# Fitting a nanobody to the lipoprotein GfcB

The site on this target mixes hydrophobic side chains with acidic and basic ones, spread over β-strands and loops. A binder has to cover the nonpolar surface without leaving charges or backbone polar groups buried and unpaired. The target is group 4 capsule polysaccharide lipoprotein GfcB (YjbF) from Roseobacteraceae, possibly a single domain of it, and the binder is a nanobody. Every structure and effect described here is a computed prediction, not a measurement.

Target sequence: MKFRMIPKLAGALGLVAAVAACSNDPYYNNPFAAGYDVIFGGAGEPTPVTQEQIVQTLTSTDLPTVFLNIPERQSQTLLVRIEQNNGYDTYANAGRQAVIMRNGVIVGTRGFGGDLMSTDAGGVRDLVRGSRTGQATYIQRFLTAEDVTRTVTYRCGVEPDKPVDVSMGLVQGTAREVIAACESADGTPFVNYFVVDGNGDILASRQWLGEELGYVSMHRLRR

Starting nanobody: EVQLVESGGGLVQPGRSLTLSCAASGFRIEFYINGWYRQAPGKQRELVAAIEASITKYADSVKGRFTISRDNAKNSIYLQMNSLRPEDTALYYCALGRPTLKGITPDAFEYWGQGTQVTVSS

Computed backbone of the complex, before any changes:
């Protein structure tokens, strides 16, 4: 076993870092270290994905791979693309949890509980991928406990921001930050964040996936 | 040309309430992380509260007593401070930060107001 020390959480001001037993988080521009750097008093530790697990996953398969972080549940997982169908990509783990993406936008989840059933992201996705300013409709659908679809319709303003360099797992390059601020009459207002390369590929994001999941971050480790 | 102008500070008795306001210009606050910092005499500046969309964060010392909010139409950020204590005495700064993959973190903030003084004493 190779020793790569991950900074351990030592206390309120200690590193919000990887599992103490296996230790260290930092791997290249380590998104786990960034996700762990919670300065508000060292809030509770997430269930970490270690650098060793990332290396093991990336070496054991050639499939496109993403890192997913759900701060509201203090959980992290690696997902690999198991299916492409009709413009939708399904990324899953062994625990039967999955995210469904369309051109890099998370449009649904399965197996997390309180899942996002579907999303109509059309114009917002186009503006984000094109790094363009504009407004568009964004619709999320959830299934209630009574098996009734709850639809929340948002109006989103999209604005590109500064350039950024990316180095995450096997993914490297230049990109641009793009933000989408979304409001609804009956839904929680949110801001989505995207890192978009020159080809319109979303390399990383932080997206609102509903009241149960909250904000969820995604980082591509392999295209 | 970004400006953040705080108001609403003053001298108040312990246990009382105060509302701070921050008027922003030169940008639209809904695209950014908005926050309040404070600096007591002889101490370092500390983040007190922050908001991004519906997500809020608070320092432990103010949790349950302070509430951050904003009004996008007025391009304004607020801090409602209840049950004030002498240790809340400080210069309070409005702050603005860019969205990040990590969400709300203290190192995200890049712009600052001039501050408004809050003094809690009998």
């Amino acid at each position: 076993m190779k020793f790569r020390m991950i900074p351990k959480l030592a206390g309120a001001l200690g590193l919000v870092a990887a599992v103490a037993a296996c230790s260290n988080d930092p791997y290249y521009n380590n998104p786990f270290a960034a996700g762990y750097d919670v300065i508000f008093g060292g809030a509770g530790e997430p269930t970490p994905v270690t650098q060793e697990q990332i290396v093991q996953t990336l070496t054991s398969t050639d499939l496109p791979t993403v890192f997913l972080n759900i701060p509201e549940r203090q959980s992290q997982t690696l997902l690999v693309r198991i299916e492409q169908n009709n413009g939708y990509d399904t990324y899953a783990n062994a625990g039967r949890q999955a995210v469904i993406m369309r051109n890099g936008v998370i449009v649904g989840t399965r197996g997390f509980g309180g899942d996002l059933m579907s999303t109509d992201a059309g114009g917002v996705r186009d503006l984000v991928r094109g790094s363009r300013t504009g407004q568009a409709t964004y619709i999320q659908r959830f299934l209630t406990a009574e098996d009734v679809t709850r639809t929340v319709t948002y109006r989103c303003g999209v604005e590109p921001d500064k350039p950024v360099d990316v180095s995450m797992g096997l993914v490297q390059g230049t990109a641009r930050e793009v933000i989408a601020a979304c409001e609804s009459a009956d839904g929680t207002p949110f801001v989505n964040y995207f890192v978009v390369d020159g080809n319109g590929d979303i390399l990383a994001s932080r997206q609102w996936l509903g009241e149960e999941l909250g904000y969820v971050s995604m980082h591509r480790l392999r295209r | 040309e970004v400006q953040l102008v705080e108001s609403g500070g003053g001298l108040v008795q312990p246990g009382r309430s105060l509302t701070l306001s921050c008027a922003a210009s030169g940008f639209r606050i809904e695209f950014y992380i908005n926050g309040w910092y404070r600096q007591a005499p002889g101490k370092q500046r500390e983040l007190v509260a922050a908001i991004e969309a519906s997500i809020t964060k608070y320092a432990d010392s103010v949790k349950g007593r302070f509430t951050i909010s904003r009004d996008n139409a007025k391009n304004s950020i607020y801090l409602q401070m209840n049950s004030l204590r002498p240790e809340d005495t400080a210069l309070y700064y409005c702050a603005l930060g860019r969205p990040t993959l990590k969400g709300i973190t203290p190192d995200a903030f890049e712009y600052w107001g001039q501050g408004t003084q809050v003094t809690v004493s009998s």

Residues are numbered sequentially along each chain, not by an antibody scheme. Each step mutates the working design, meaning the best nanobody so far, and is compared with it.

## Step 1: P106I

P106I leaves predicted binding about the same. The CDR3 proline rests against target F40, whereas isoleucine finds no lasting partner in a shifted pose. That contact seems dispensable, but the mutation offers no advantage and P106 stays.

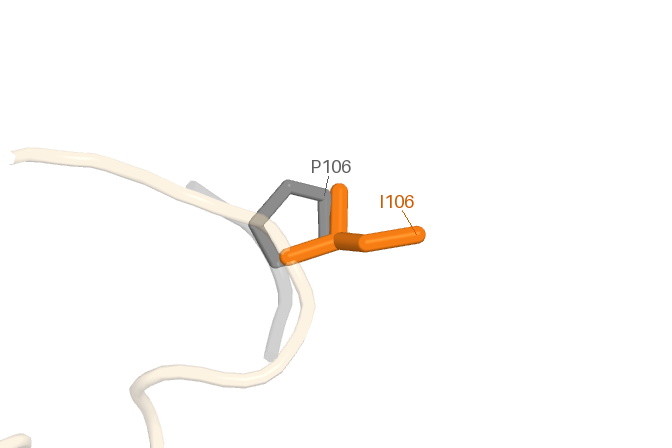
P106I with the old binder laid onto the new pose, old side chain gray and new orange; target residues, blue in close-ups, are too distant to be drawn here. Only one of the repeated predictions is pictured each time, with dashes for its possible hydrogen bonds; some don't hold up in repeat predictions, and the text doesn't count them.

## Step 2: I55D

I55D is predicted to improve binding. In CDR2, isoleucine lies against target Y215, while aspartate makes no stable contact. As the pose shifts, binder E52 meets target V191, and binder S54 settles against target P189 and hydrogen-bonds to its backbone. The benefit probably comes through these neighbours. D55 enters the working design.

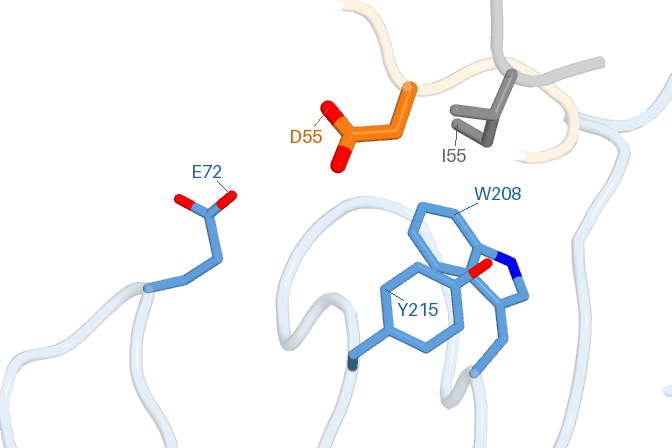
I55D with target E72, W208 and Y215.

## Step 3: T100E

With T100E, the modelled interface deteriorates sharply. The backbone of this CDR3 threonine hydrogen-bonds to target R206. The glutamate variant cannot be placed reliably, so no new contacts are available to explain the loss. T100 stays.

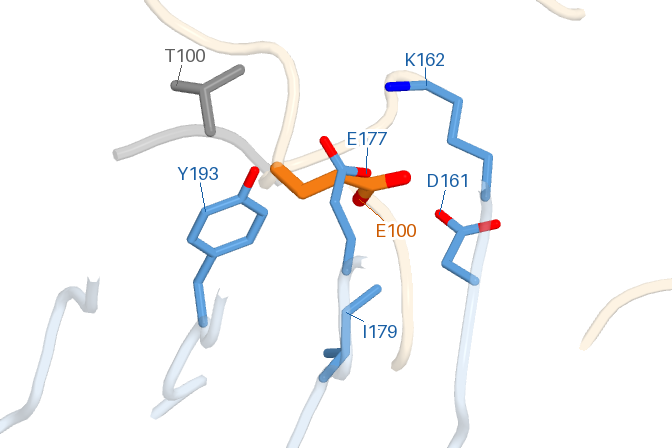
T100E laid onto the earlier design's pose, with target D161, K162, E177, I179 and Y193.

## Step 4: D107E

D107E makes little difference to predicted binding. The pose moves, but neither acid holds a contact with the target from this CDR3 position, which may be why the extra methylene hardly matters. The working design keeps D107.

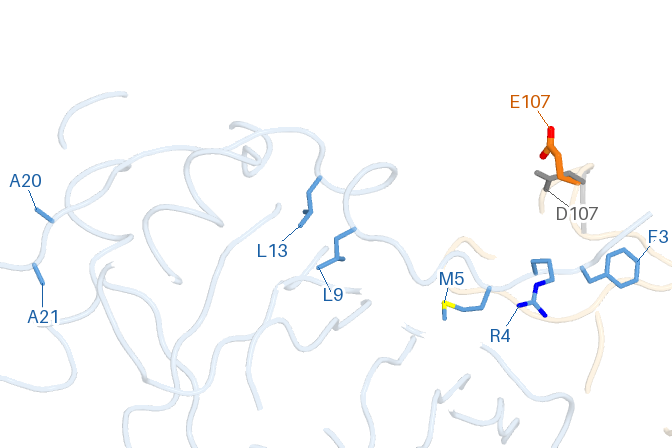
D107E with target F3, R4, M5, L9, L13, A20 and A21.

## Step 5: Y32K

The modelled interface improves with Y32K. The CDR1 tyrosine only grazes target E159, D161 and I179, whereas lysine forms a salt bridge with D161 in an adjusted pose. A flexible, positively charged side chain appears to suit this acidic patch better than a loosely placed ring. K32 is carried forward with D55.

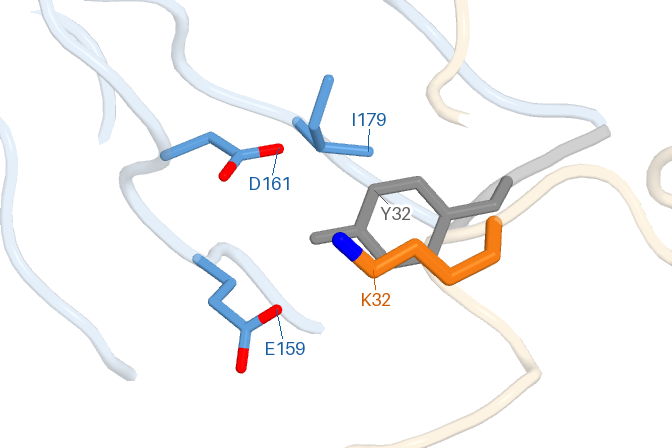
Y32K with target E159, D161 and I179.

## Step 6: F31I

F31I is predicted to impair binding severely. In CDR1, phenylalanine covers target G157, V158, E159, I179 and A181, of which isoleucine reaches only E159 and A181. Hydrophobicity alone seems insufficient, since a smaller, branched side chain cannot spread across the strands as a flat ring does. F31 stays.

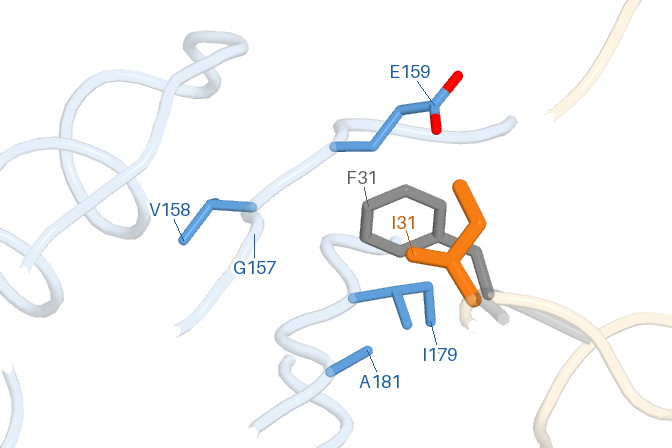
F31I with target G157, V158, E159, I179 and A181.

## Step 7: S54Q

The modelled interface deteriorates with S54Q. The CDR2 serine hydrogen-bonds to the backbone of target P189, while glutamine merely leans on that residue. Glutamine can also donate a hydrogen bond, but its donor probably sits too far out. Serine is retained.

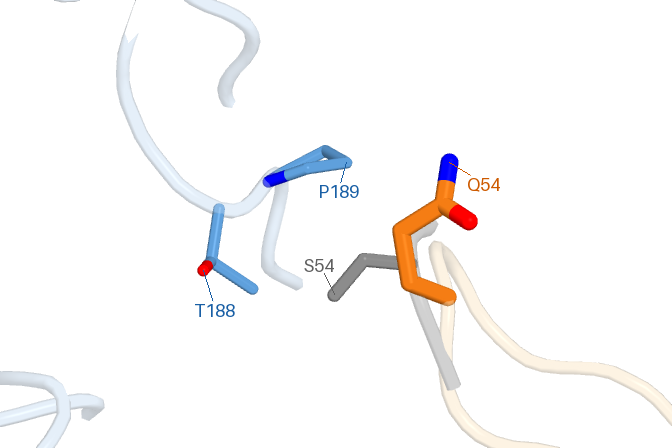
S54Q with target T188 and P189.

## Step 8: F31T

F31T is predicted to impair binding. Threonine keeps the ring's contacts with target I179 and A181 and hydrogen-bonds to E159, but gives up G157 and V158. The pose shifts, and binder K32 moves its salt bridge from target D161 to E159. The new hydrogen bond may explain why threonine costs less than isoleucine. The mutation is dropped.

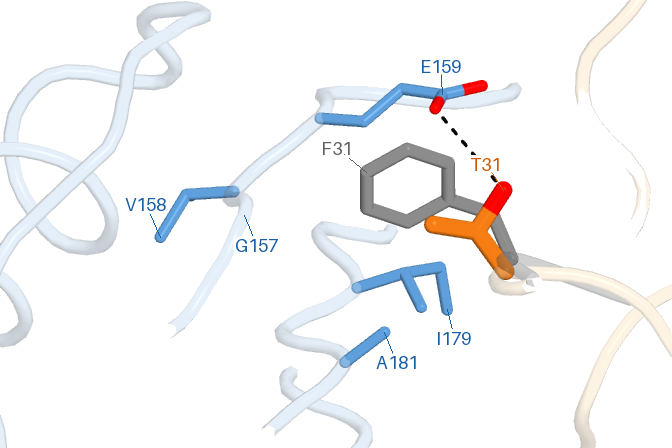
F31T with target G157, V158, E159, I179 and A181.

## Step 9: R98W

R98W greatly impairs predicted binding. The CDR3 arginine forms a salt bridge with target D161 and lies against target K162 despite their like charges. The tryptophan variant has no dependable pose, so lost charge pairing and added bulk are only possible causes. R98 remains.

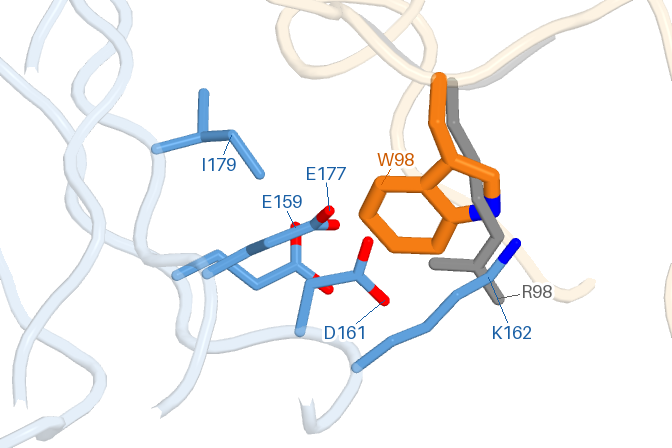
R98W with target E159, D161, K162, E177 and I179.

## Step 10: S54E

With S54E, the modelled interface deteriorates. In a shifted pose, glutamate touches target P189 without serine's hydrogen bond to its backbone. Neutral glutamine fares similarly, which points to length and the missing bond more than to charge. The working design is unchanged.

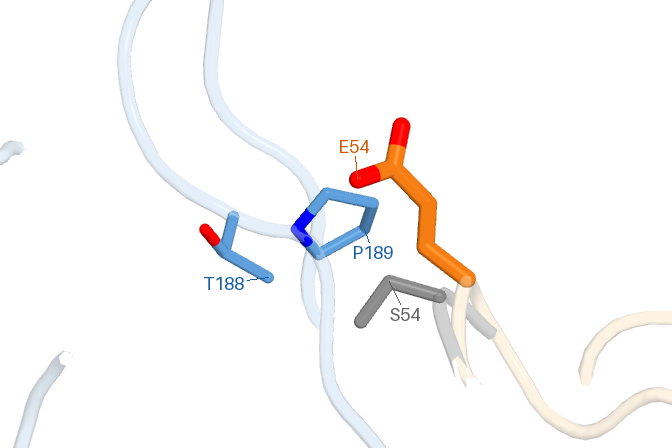
S54E with target T188 and P189, the old binder laid onto the new pose.

## Step 11: F31W

F31W is predicted to impair binding heavily. Tryptophan still covers target G157, V158, E159 and A181, but the pose moves and the contact with I179 disappears. The larger ring presumably fits poorly, suggesting that the patch selects for shape as well as aromatic character. F31 is kept.

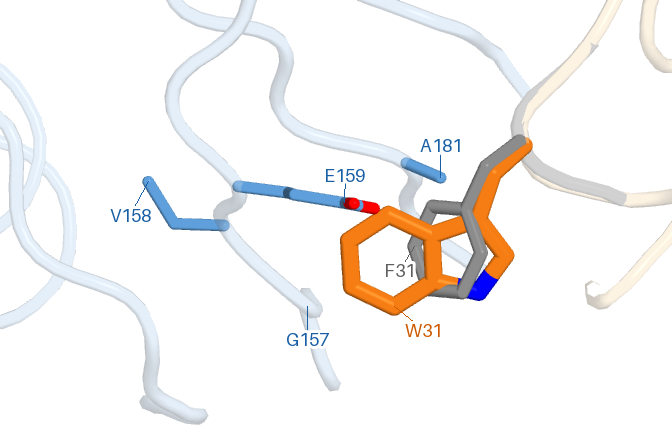
F31W with target G157, V158, E159 and A181, the old binder laid onto the new pose.

## Step 12: S54L

The modelled interface deteriorates sharply with S54L. Leucine sits against target P189, but its side chain cannot replace serine's hydrogen bond. All three larger replacements lose that bond, and branched, nonpolar bulk may be the hardest to accommodate. S54 stays.

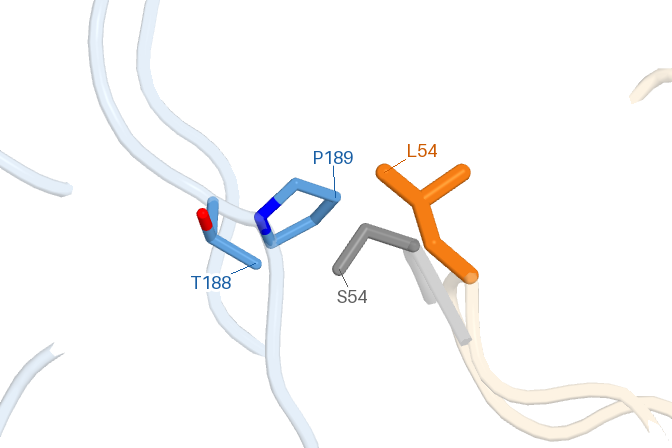
S54L with target T188 and P189.

## Step 13: T100F

T100F is predicted to impair binding. In the current working design, threonine only brushes target Y193 and R206, whereas phenylalanine presses against both and against S217 and H219. The pose shifts, bringing binder F27 onto target E159 and giving binder Y111 a hydrogen bond to target K162.

However, binder E110 now approaches the like charge of target D161, binder R98 leaves target K162, and binder L101 leaves target A204. These costs apparently outweigh the added packing, and the mutation is dropped.

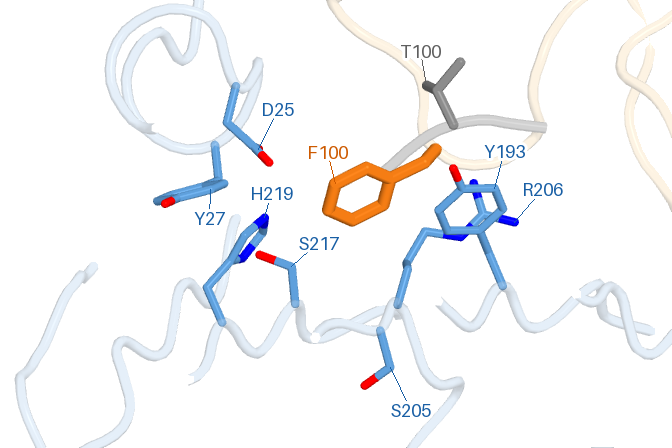
T100F with target D25, Y27, Y193, S205, R206, S217 and H219.

## Step 14: T100E

T100E, made this time on Y32K+I55D, is predicted to improve binding greatly. In place of threonine's glancing contacts with target Y193 and R206, glutamate hydrogen-bonds to the backbone of target V38, I39 and F40 and lies against V38 and I39. Its own backbone bonds to target R206. A carboxylate can accept hydrogen bonds from consecutive backbone NH groups, which plausibly anchors this target loop.

In the shifted pose, binder F27 meets target E159 and D161, and binder I33 meets target I39. Binder S54 loses its hydrogen bond to target P189, and binder R98 no longer rests on target K162.

Only Y32K separates this variant from the one in step 3, so the effect of E100 depends on binder position 32. The lysine may favor a pose from which glutamate can reach the loop. E100 joins the working design.

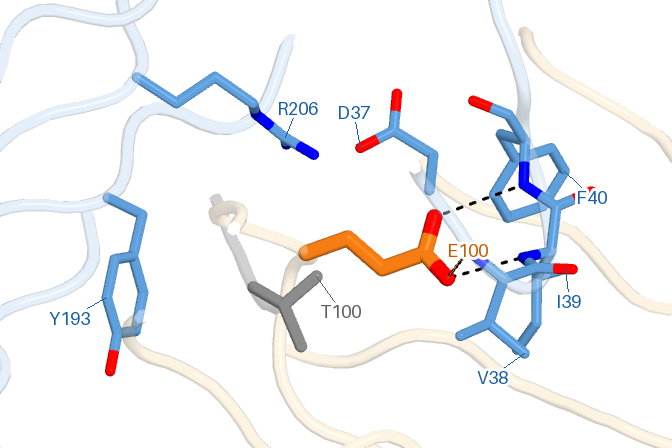
T100E with target D37, V38, I39, F40, Y193 and R206.

## Step 15: F31I

F31I, made this time with E100 present, is predicted to impair binding severely. Phenylalanine still spans target G157, V158, E159, I179 and A181, while the isoleucine variant has no trustworthy placement. The new loop contacts apparently cannot make up for losing the ring, and F31 stays.

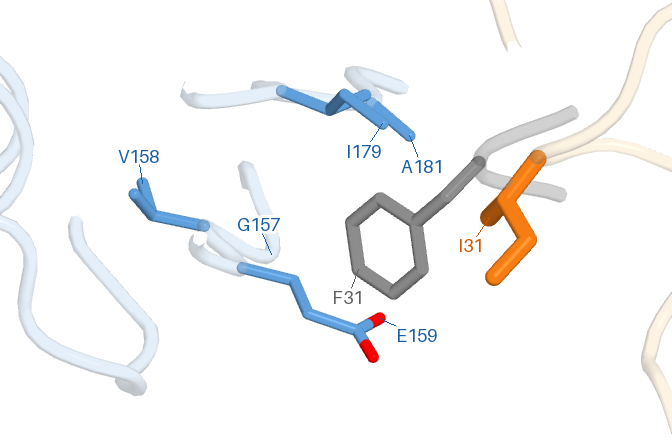
F31I with target G157, V158, E159, I179 and A181.

## Step 16: A53L

With A53L, the modelled interface deteriorates greatly. The CDR2 alanine fits against target P189 and F190, and leucine extends to V191 as well. As the pose shifts, binder F27 and K32 gain contact with target I179, and binder R98 with target Y193. Meanwhile, binder I33, E52 and S54 part from target I39, V191 and P189, respectively. The extra bulk seems to displace its neighbours, and A53 is retained.

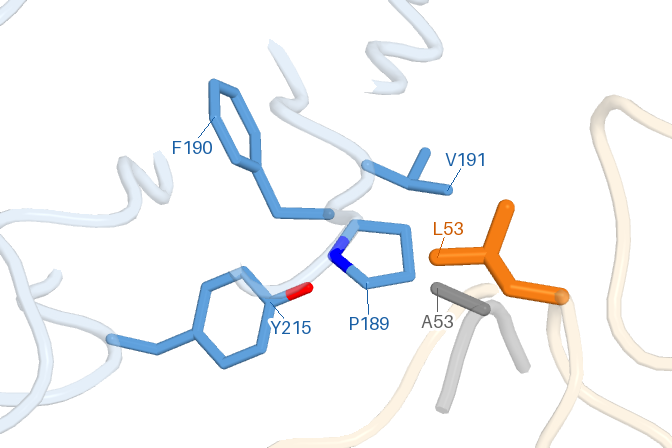
A53L with target P189, F190, V191 and Y215.

## The resulting design: Y32K+I55D+T100E

The best design overall carries Y32K+I55D+T100E. Its predicted binding is far better than that of the starting nanobody, and its interface is modelled with confidence.

Final nanobody: EVQLVESGGGLVQPGRSLTLSCAASGFRIEFKINGWYRQAPGKQRELVAAIEASDTKYADSVKGRFTISRDNAKNSIYLQMNSLRPEDTALYYCALGRPELKGITPDAFEYWGQGTQVTVSS

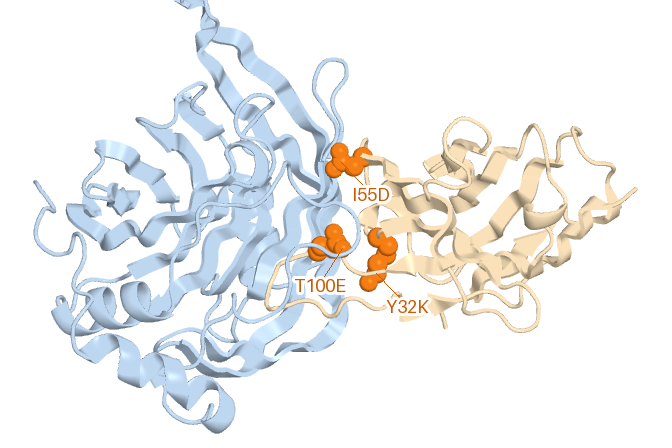
The whole final complex, target pale blue and binder pale orange, with the side chains of Y32K+I55D+T100E as orange spheres.

## What this target wants from a binder

In CDR1, the predictions favor phenylalanine at position 31, covering target G157 to E159, I179 and A181, and lysine at 32, paired with target D161. In CDR3, they favor glutamate at 100 against the backbone of target V38 to F40, a benefit seen only alongside K32. Arginine is preferred to tryptophan at 98 and pairs with target E177 in the final model. Binder P99 and L101 add packing around target Y193, though neither is tested by mutation.

In CDR2, the predictions favor small residues at 53 and 54, beside target P189. Serine's hydrogen bond is absent from the final model, so its size may matter as much as its hydroxyl. Aspartate is preferred to isoleucine at 55 and ends up against target F40, while binder E52 forms a salt bridge with target R206.

The predictions argue against bulk at binder positions 53 and 54, phenylalanine at 100, and either a smaller branched residue or a larger ring at 31. The mutations tried at 106 and 107 make little difference. Extra contacts at one position can cost others nearby, and a mutation that impairs predicted binding may deserve another look once the pose has changed.